Researcher: The target is a putative pterin-4-alpha-carbinolamine dehydratase from Chloroflexota.

Target sequence: MNETDLLNRHPVELPAGTPTLTPDAVEKMLPLVPGWDLADEGKGLHRRQRFADFVSAIAFVNRVAELAEVEQHHPDIHVTGYRWLDLDLSTHSIGGLSDNDFIMAAKINRLFDEAA

Starting nanobody binder, numbered sequentially: EVQLLESGGGLVQAGDSLRLSCAASGRTSSTFAFGWFRQAPGKEREFVAAITQSGGSTYYADSVKGRFTISRDNAKNTVYLQMNSLKPEDTAIYYCAALLVLRPLSEVGEEDFDYWGQGTQVTVSS

Co-folded model of the target and the binder:
């Protein structure tokens, strides 16, 4: 699996009881989503980004919101210190990480590249 | 907290190719945009190329466009500069630099980059 494969996929609703990704699967997928680190004892993905100002941070948040609404998989979004953005991804229905989180991380990374 | 180490420099003849590497350490390399700069003897340091955090977009100085290619391997925390069709005018010390702030790379200057390598010498003879 490569980044292009993630970008061509879409999050899907996962039934309760679906297993979370194994640590080995996570280790192989993390390099496909640069800038994201494991968080919440391996149950989430986290990315932190500094922006030049508040307006540019909020503009980016709106881009993420549009993407998340289309894909129906939503990160937690925190803007602190007026120019710092923290994004957290997890699949709450299964209590950890799924392919959905990596799919969204890859698509959000495309938004980061477009803003640069 | 982040260290950058350039390698791959050397002496080559005009028309040759050379590949520079920039190894990043400190666990934060994948959250940075990277740039290559160069400084020829007696001149100010100038922009060469830049690449975004995920590697999706690249930017080049007009003097190297079409001849140089910047790329990155995030699994290895390494940035590359492939230099083809080298000219004596490309002779310089080449520096790798890293930028933490997300903003359009067309709007950043040398002073915005947070971390710098020590440089690697490239000499192109005629």
């Amino acid at each position: 699996m490569n980044e292009t494969d993630l970008l061509n996929r879409h999050p899907v609703e996962l039934p309760a009881g679906t297993p979370t990704l194994t640590p080995d699967a996570v280790e192989k997928m993390l390099p496909l989503v640069p800038g994201w680190d494991l968080a919440d004892e391996g149950k989430g993905l986290h990315r932190r980004q500094r922006f030049a100002d508040f307006v540019s941070a909020i503009a980016f948040v709106n881009r993420v919101a549009e993407l998340a609404e289309v894909e129906q998989h939503h990160p937690d979004i925190h803007v602190t210190g007026y120019r710092w953005l923290d994004l957290d991804l997890s699949t709450h229905s299964i209590g950890g990480l799924s392919d959905n989180d990596f799919i969204m991380a890859a698509k959000i990374n495309r938004l980061f590249d477009e803003a640069a | 907290e982040v260290q950058l180490l350039e390698s791959g420099g050397g002496l080559v003849q005009a028309g040759d190719s050379l590949r520079l590497s920039c190894a990043a350490s400190g666990r934060t390399s994948s959250t940075f945009a990277f740039g290559w700069f160069r400084q020829a003897p007696g001149k100010e340091r100038e922009f060469v190329a830049a690449i975004t955090q995920s590697g999706g977009s690249t930017y080049y100085a007009d003097s190297v466009k079409g001849r140089f290619t910047i790329s990155r391997d995030n699994a290895k925390n390494t940035v590359y500069l492939q230099m083809n069709s080298l000219k004596p005018e490309d002779t310089a010390i080449y520096y790798c630099a890293a930028l933490l702030v997300l903003r359009p790379l067309s709007e950043v200057g040398e002073e915005d980059f947070d971390y710098w390598g020590q440089g690697t010498q490239v000499t192109v003879s005629s």

Modeller: All structures and binding changes here are computational predictions, not observations.

Researcher: Would you expect the first step, F32Y with S57R in the binder, to destabilise the complex?

Modeller: No, the complex is likely stabilised, and this becomes the template, the best design so far. In CDR2, Arg57 packs against the target's helical Asp113, where serine had no steady contact, and their opposite charges may help. Neither aromatic at CDR1 position 32 makes steady contact. Elsewhere, binder Leu100 gains packing on target Trp84, while binder Thr52 and Ser54 each lose a contact with Asp113.

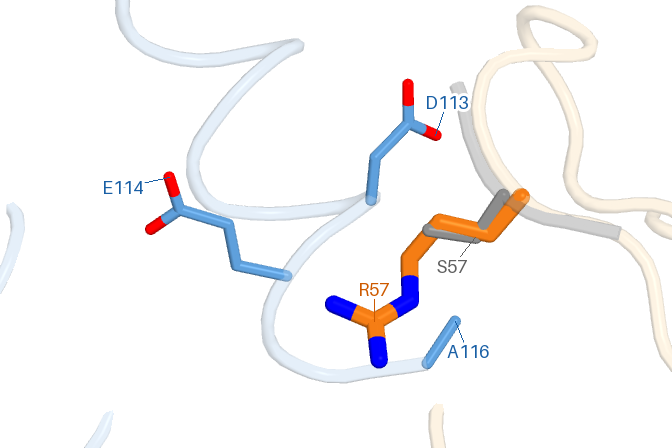
S57R near target Asp113, Glu114 and Ala116, with the old side chain gray, the new one orange and target residues blue. Dashes in these pictures mark polar contacts in a single prediction; only those that persist from model to model count as bonds in the text.

Researcher: How would you characterise the impact of T52H and R57N on the bound state?

Modeller: It is predicted to be greatly destabilised, with no reliable pose. In the template, Thr52 hydrogen-bonds to target Asp113 and packs on Ala116, while Arg57 rests against Asp113. Disturbing both contacts with that aspartate may be too much.

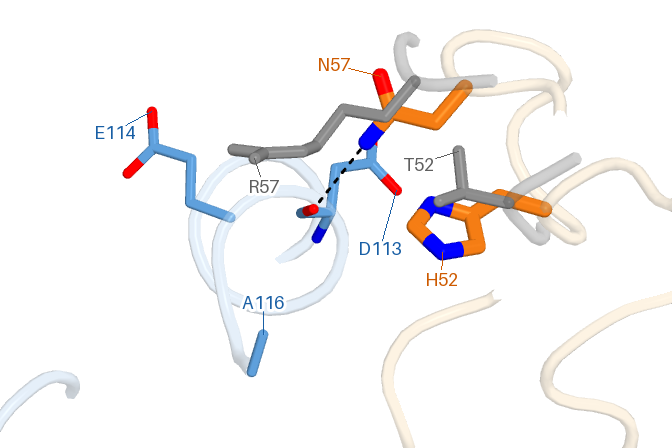
T52H and R57N near target Asp113, Glu114 and Ala116.

Researcher: Are S54N and V101Y likely to strengthen binding?

Modeller: No, they probably weaken it sharply, and no convincing pose emerges. The template's Ser54 hydrogen-bonds to target Asp113, and its CDR3 Val101 packs on target Arg50 and Phe51. Either larger replacement might fit poorly.

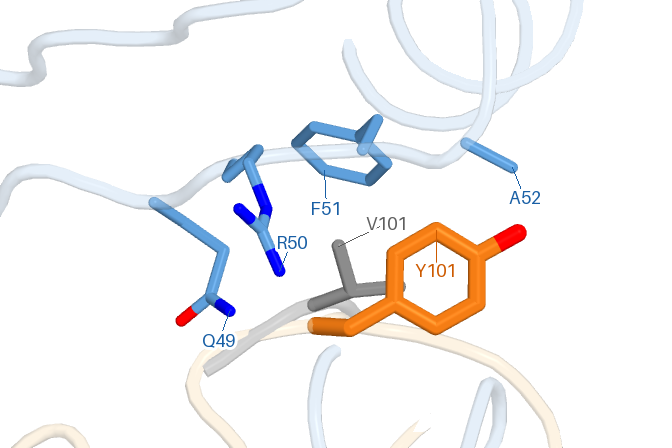
V101Y beside target Gln49, Arg50, Phe51 and Ala52.

Researcher: Would you expect T52Y with G56D to destabilise the complex?

Modeller: Yes, likely by a lot, and the pose is uncertain. Tyrosine replaces a compact hydrogen-bond partner of target Asp113. Binder Gly56 only grazes that residue, but an aspartate there could repel it.

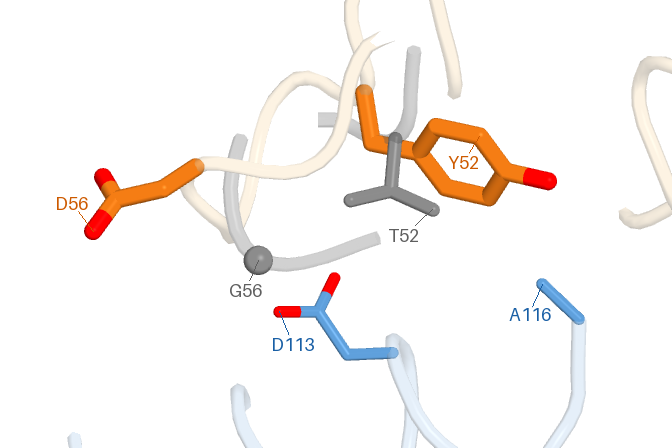
T52Y and G56D near target Asp113 and Ala116.

Researcher: What do V101I and P104I do to the bound state?

Modeller: They are predicted to destabilise it severely, leaving no dependable pose. Binder Val101 packs on target Arg50 and Phe51, whereas Pro104 just brushes Ala115 and Ala116. Proline restricts the backbone, so its loss might alter the shape of CDR3.

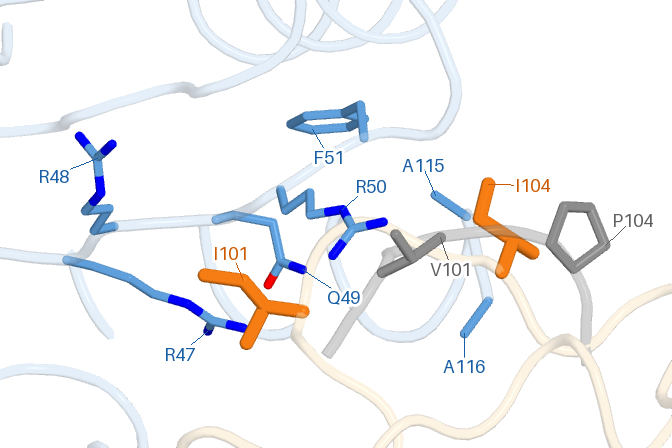
V101I and P104I laid onto the template's pose, near target Arg50, Phe51, Ala115 and Ala116.

Researcher: Are S30G and T52N likely to strengthen binding?

Modeller: No, they are probably neutral, so the template stays. Binder Asn52 keeps the hydrogen bond to target Asp113, suggesting that another small polar residue can serve. Its predecessor's packing on Ala116 goes, as does binder Tyr59's bond to that residue's backbone. Position 30 touches the target only lightly either way.

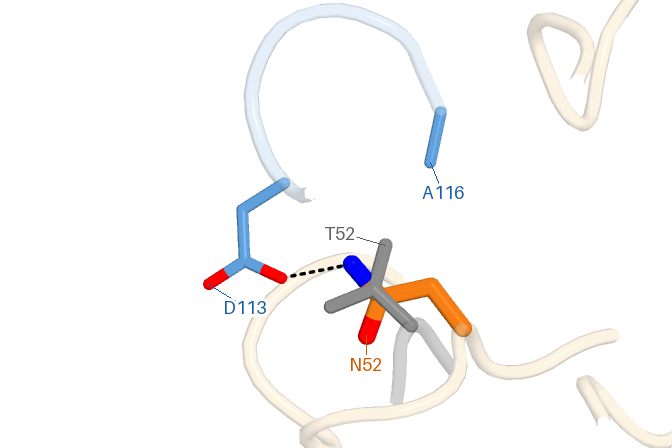
T52N near target Asp113 and Ala116.

Researcher: Would T28Y with R57H destabilise the complex?

Modeller: Yes, it is likely destabilised. Binder Tyr28 skims target Asp37 as threonine did, and His57 still packs on Asp113, so the contacts don't explain the drop. One possibility is that mostly neutral histidine lacks arginine's attraction to the acid.

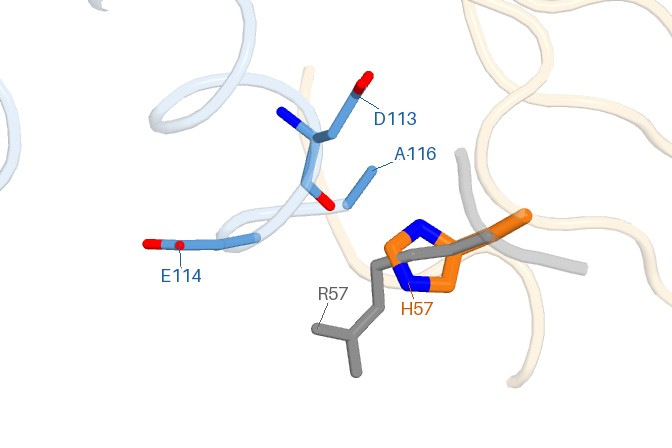
R57H near target Asp113, Glu114 and Ala116.

Researcher: How would you characterise the impact of Q53F and G109R?

Modeller: The bound state is predicted to be greatly stabilised, giving a new template. In CDR2, Gln53 hydrogen-bonded to target Arg47, while Phe53 packs against target Pro34, Arg47, Asn109 and Phe112. A ring suits proline and aromatic surfaces, and may outweigh losing that bond and the contacts of binder Thr52 and Tyr59 with Ala116. Binder position 109 makes no steady contact before or after, though its contribution cannot be separated out.

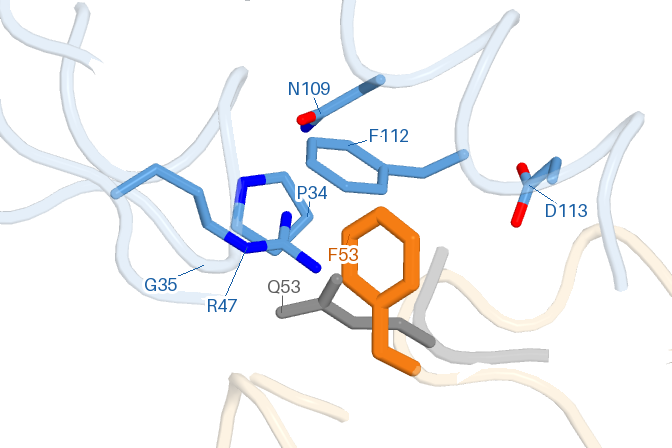
Q53F among target Pro34, Arg47, Asn109 and Phe112.

Researcher: Are S54R and D114Y likely to strengthen binding?

Modeller: No, they probably weaken it greatly, with no trustworthy pose. They remove both Ser54's hydroxyl, which bonds to target Asp113, and the charge of CDR3 Asp114, which forms a salt bridge with target Arg50. Either loss could matter.

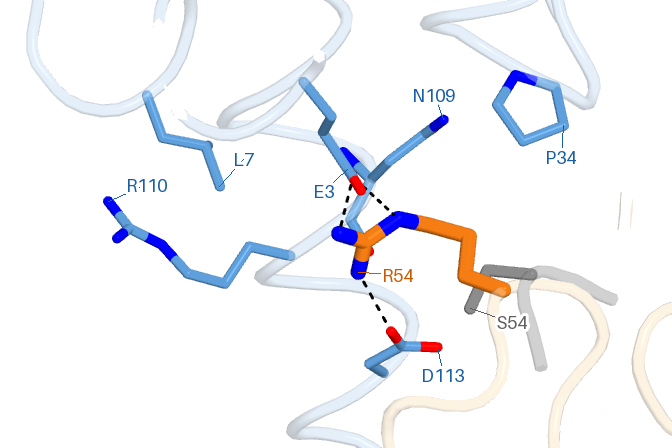
S54R near target Glu3, Asn109, Arg110 and Asp113.

Researcher: Would you expect L100N with V101I to destabilise the complex?

Modeller: Yes, that is likely. Binder Asn100 retains the backbone hydrogen bond to target Gln49 but loses leucine's packing on Arg50. Binder Ile101 packs on Arg50 and Ala52, where valine covered Phe51 and Ala52. The pair may fit this strand and loop less snugly.

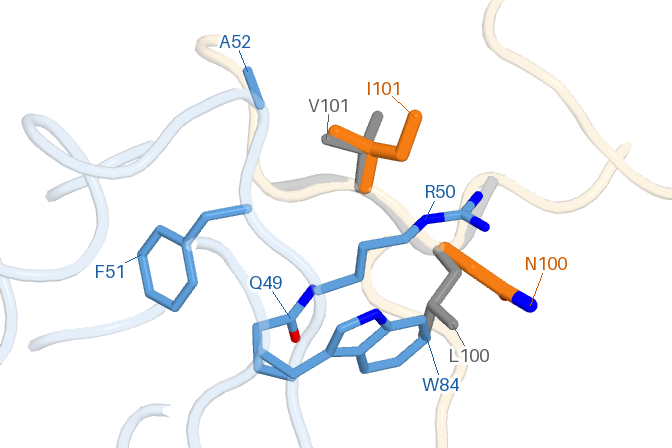
L100N and V101I beside target Gln49, Arg50, Phe51 and Ala52.

Researcher: How do S54H and G56K affect the bound state?

Modeller: It is predicted to be strongly destabilised, despite added contacts. Binder His54 hydrogen-bonds to target Glu3 and packs on Glu3 and Asp113, and Lys56 forms a salt bridge with Glu3. Binder Arg57 and Leu102 also gain contacts. But serine's hydrogen bond to Asp113 is gone, and these gains apparently don't compensate.

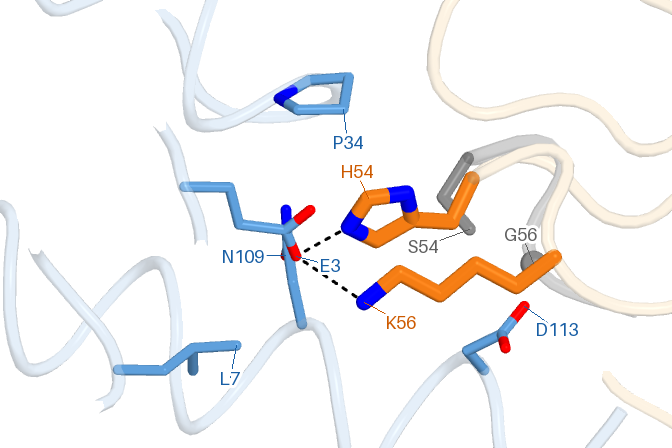
S54H and G56K near target Glu3 and Asp113.

Researcher: Are L105A and D114Y likely to strengthen binding?

Modeller: No, they probably weaken it considerably, and no clear pose is found. Binder Leu105 only grazes target Ala116, while binder Asp114 supplies the salt bridge to Arg50. Both variants containing D114Y fare badly, which points to that charge pair without isolating it.

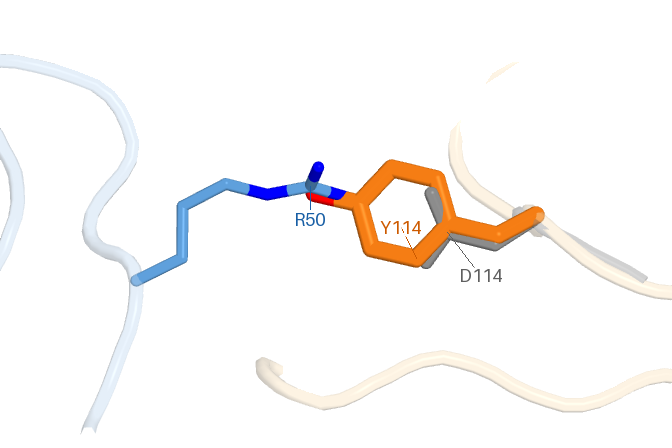
D114Y laid onto the template's pose, beside target Arg50.

Researcher: Would S30G with L102V destabilise the complex?

Modeller: No, it is likely stabilised, and both changes enter the template. Binder Ser30 hydrogen-bonded to the backbone of target Gly35, whereas Gly30 bonds through its own backbone to Gln49. Binder Val102 gives up leucine's contact with Ala115 but keeps the packing on Gln49, Phe51 and Phe112 and the backbone-to-backbone bond with Arg50. Valine favors an extended backbone, which may suit pairing with this strand, though either change could supply the gain.

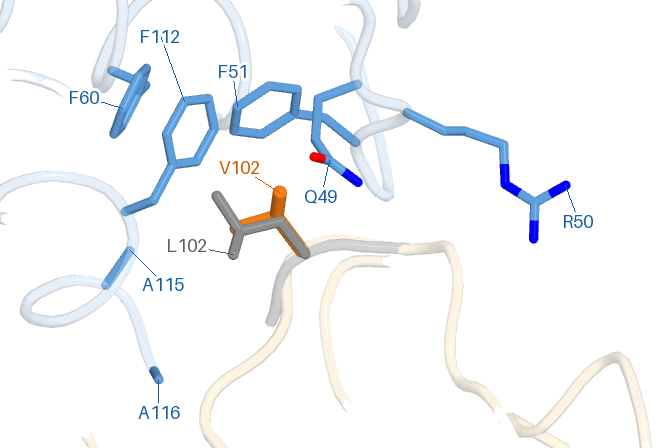
L102V among target Gln49, Arg50, Phe51 and Phe112.

Researcher: How would you characterise the impact of F53G and V102P?

Modeller: The bound state is predicted to be destabilised. Phe53 now packs on target Pro34 and Gly35, while glycine hardly reaches Pro34. Pro102 preserves valine's packing but loses the backbone bond to target Arg50, plausibly because proline has no amide hydrogen. Binder Gly30 and Tyr32 also lose contacts with Gln49, although Ser29 and Asn74 gain others.

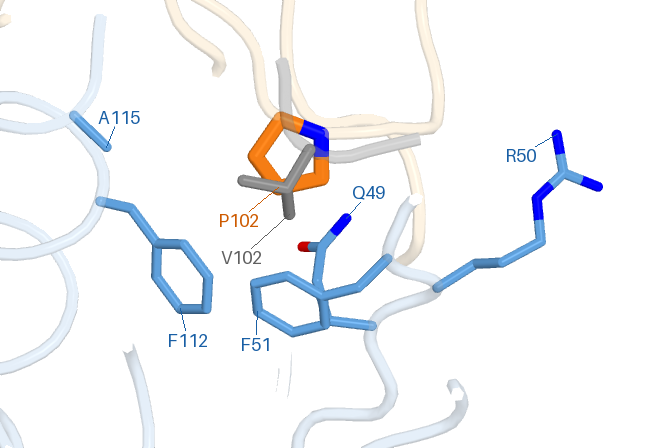
V102P beside target Gln49, Arg50, Phe51 and Phe112.

Researcher: Are S29L and R57P likely to strengthen binding?

Modeller: No, they probably weaken it greatly. Binder Leu29 cannot replace serine's hydrogen bond to target Asp37 and makes no steady contact. Pro57 only brushes Asp113, where arginine packed on both Asp113 and Ala116. CDR1 also seems to shift: Arg27 gains a salt bridge with target Asp37, Gly30 switches from Gln49 to Arg47, and Tyr32 loses its Gln49 packing and its bond to Phe112.

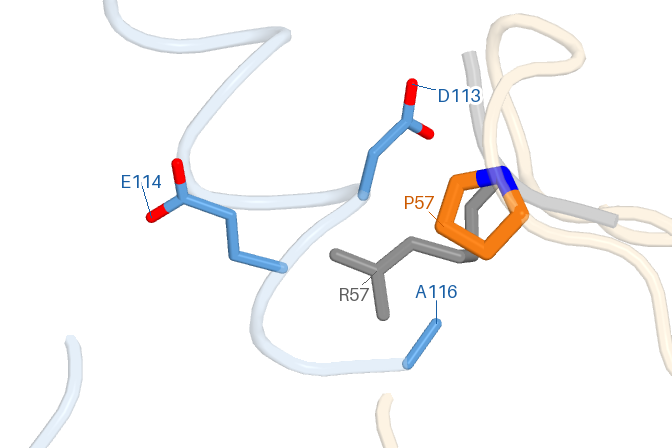
R57P near target Asp113, Glu114 and Ala116.

Researcher: Would you expect T31H with Y32E to destabilise the complex?

Modeller: Yes, likely by a wide margin. In this template, Tyr32 packs on target Gln49, Phe112 and Ala116 and hydrogen-bonds to the backbones of the latter two. Glutamate barely reaches them, and binder Arg57 loses its packing on Ala116. Position 31 grazes target Arg47 and Gln49 either way, so the missing tyrosine is the likelier cause.

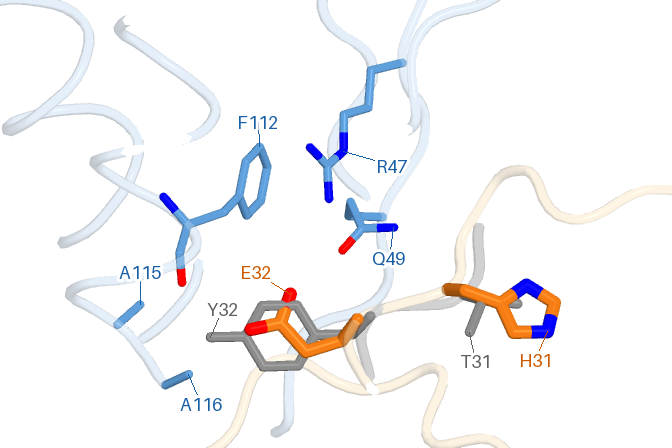
T31H and Y32E near target Arg47, Gln49, Phe112 and Ala116.

Researcher: Which design is best overall, and what does this target want?

Modeller: The best carries S30G, F32Y, Q53F, S57R, L102V and G109R. It is predicted to bind far better than the start, with a confidently modelled interface.

Final sequence: EVQLLESGGGLVQAGDSLRLSCAASGRTSGTYAFGWFRQAPGKEREFVAAITFSGGRTYYADSVKGRFTISRDNAKNTVYLQMNSLKPEDTAIYYCAALLVVRPLSEVREEDFDYWGQGTQVTVSS

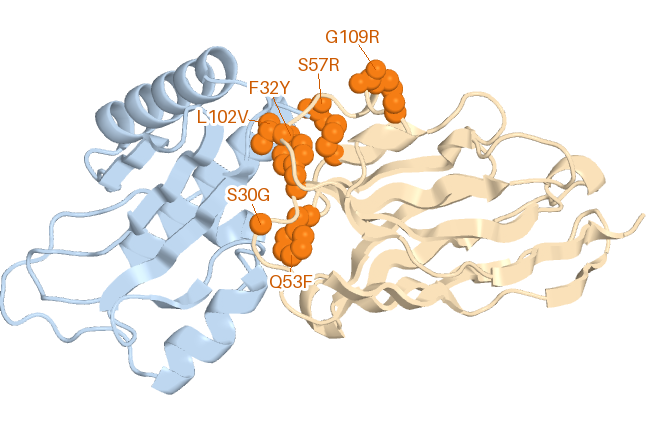
The whole final complex, target pale blue and binder pale orange, with side chains that differ from the start as orange spheres.

Modeller: Every step pairs two changes, so individual preferences are inferred. Around target Asp113, the predictions favor small hydrogen-bonding residues at binder positions 52 and 54, with arginine at 57. They favor phenylalanine at binder position 53 against target Pro34, and tyrosine at 32 to pack and hydrogen-bond at Phe112 and Ala116.

Along target Gln49 to Ala52, they favor the binder's nonpolar Leu100, Val101 and Val102, with backbone hydrogen bonds intact, and binder Asp114 opposite target Arg50. In CDR1, Ser29 bonds to target Asp37 and Gly30 to Gln49.

The predictions argue against bulky residues at binder positions 52 and 54, replacing Gly56 with a charged residue, enlarging 101, putting proline at 57 or 102, and giving up the aromatics at 32 and 53 or the acid at 114.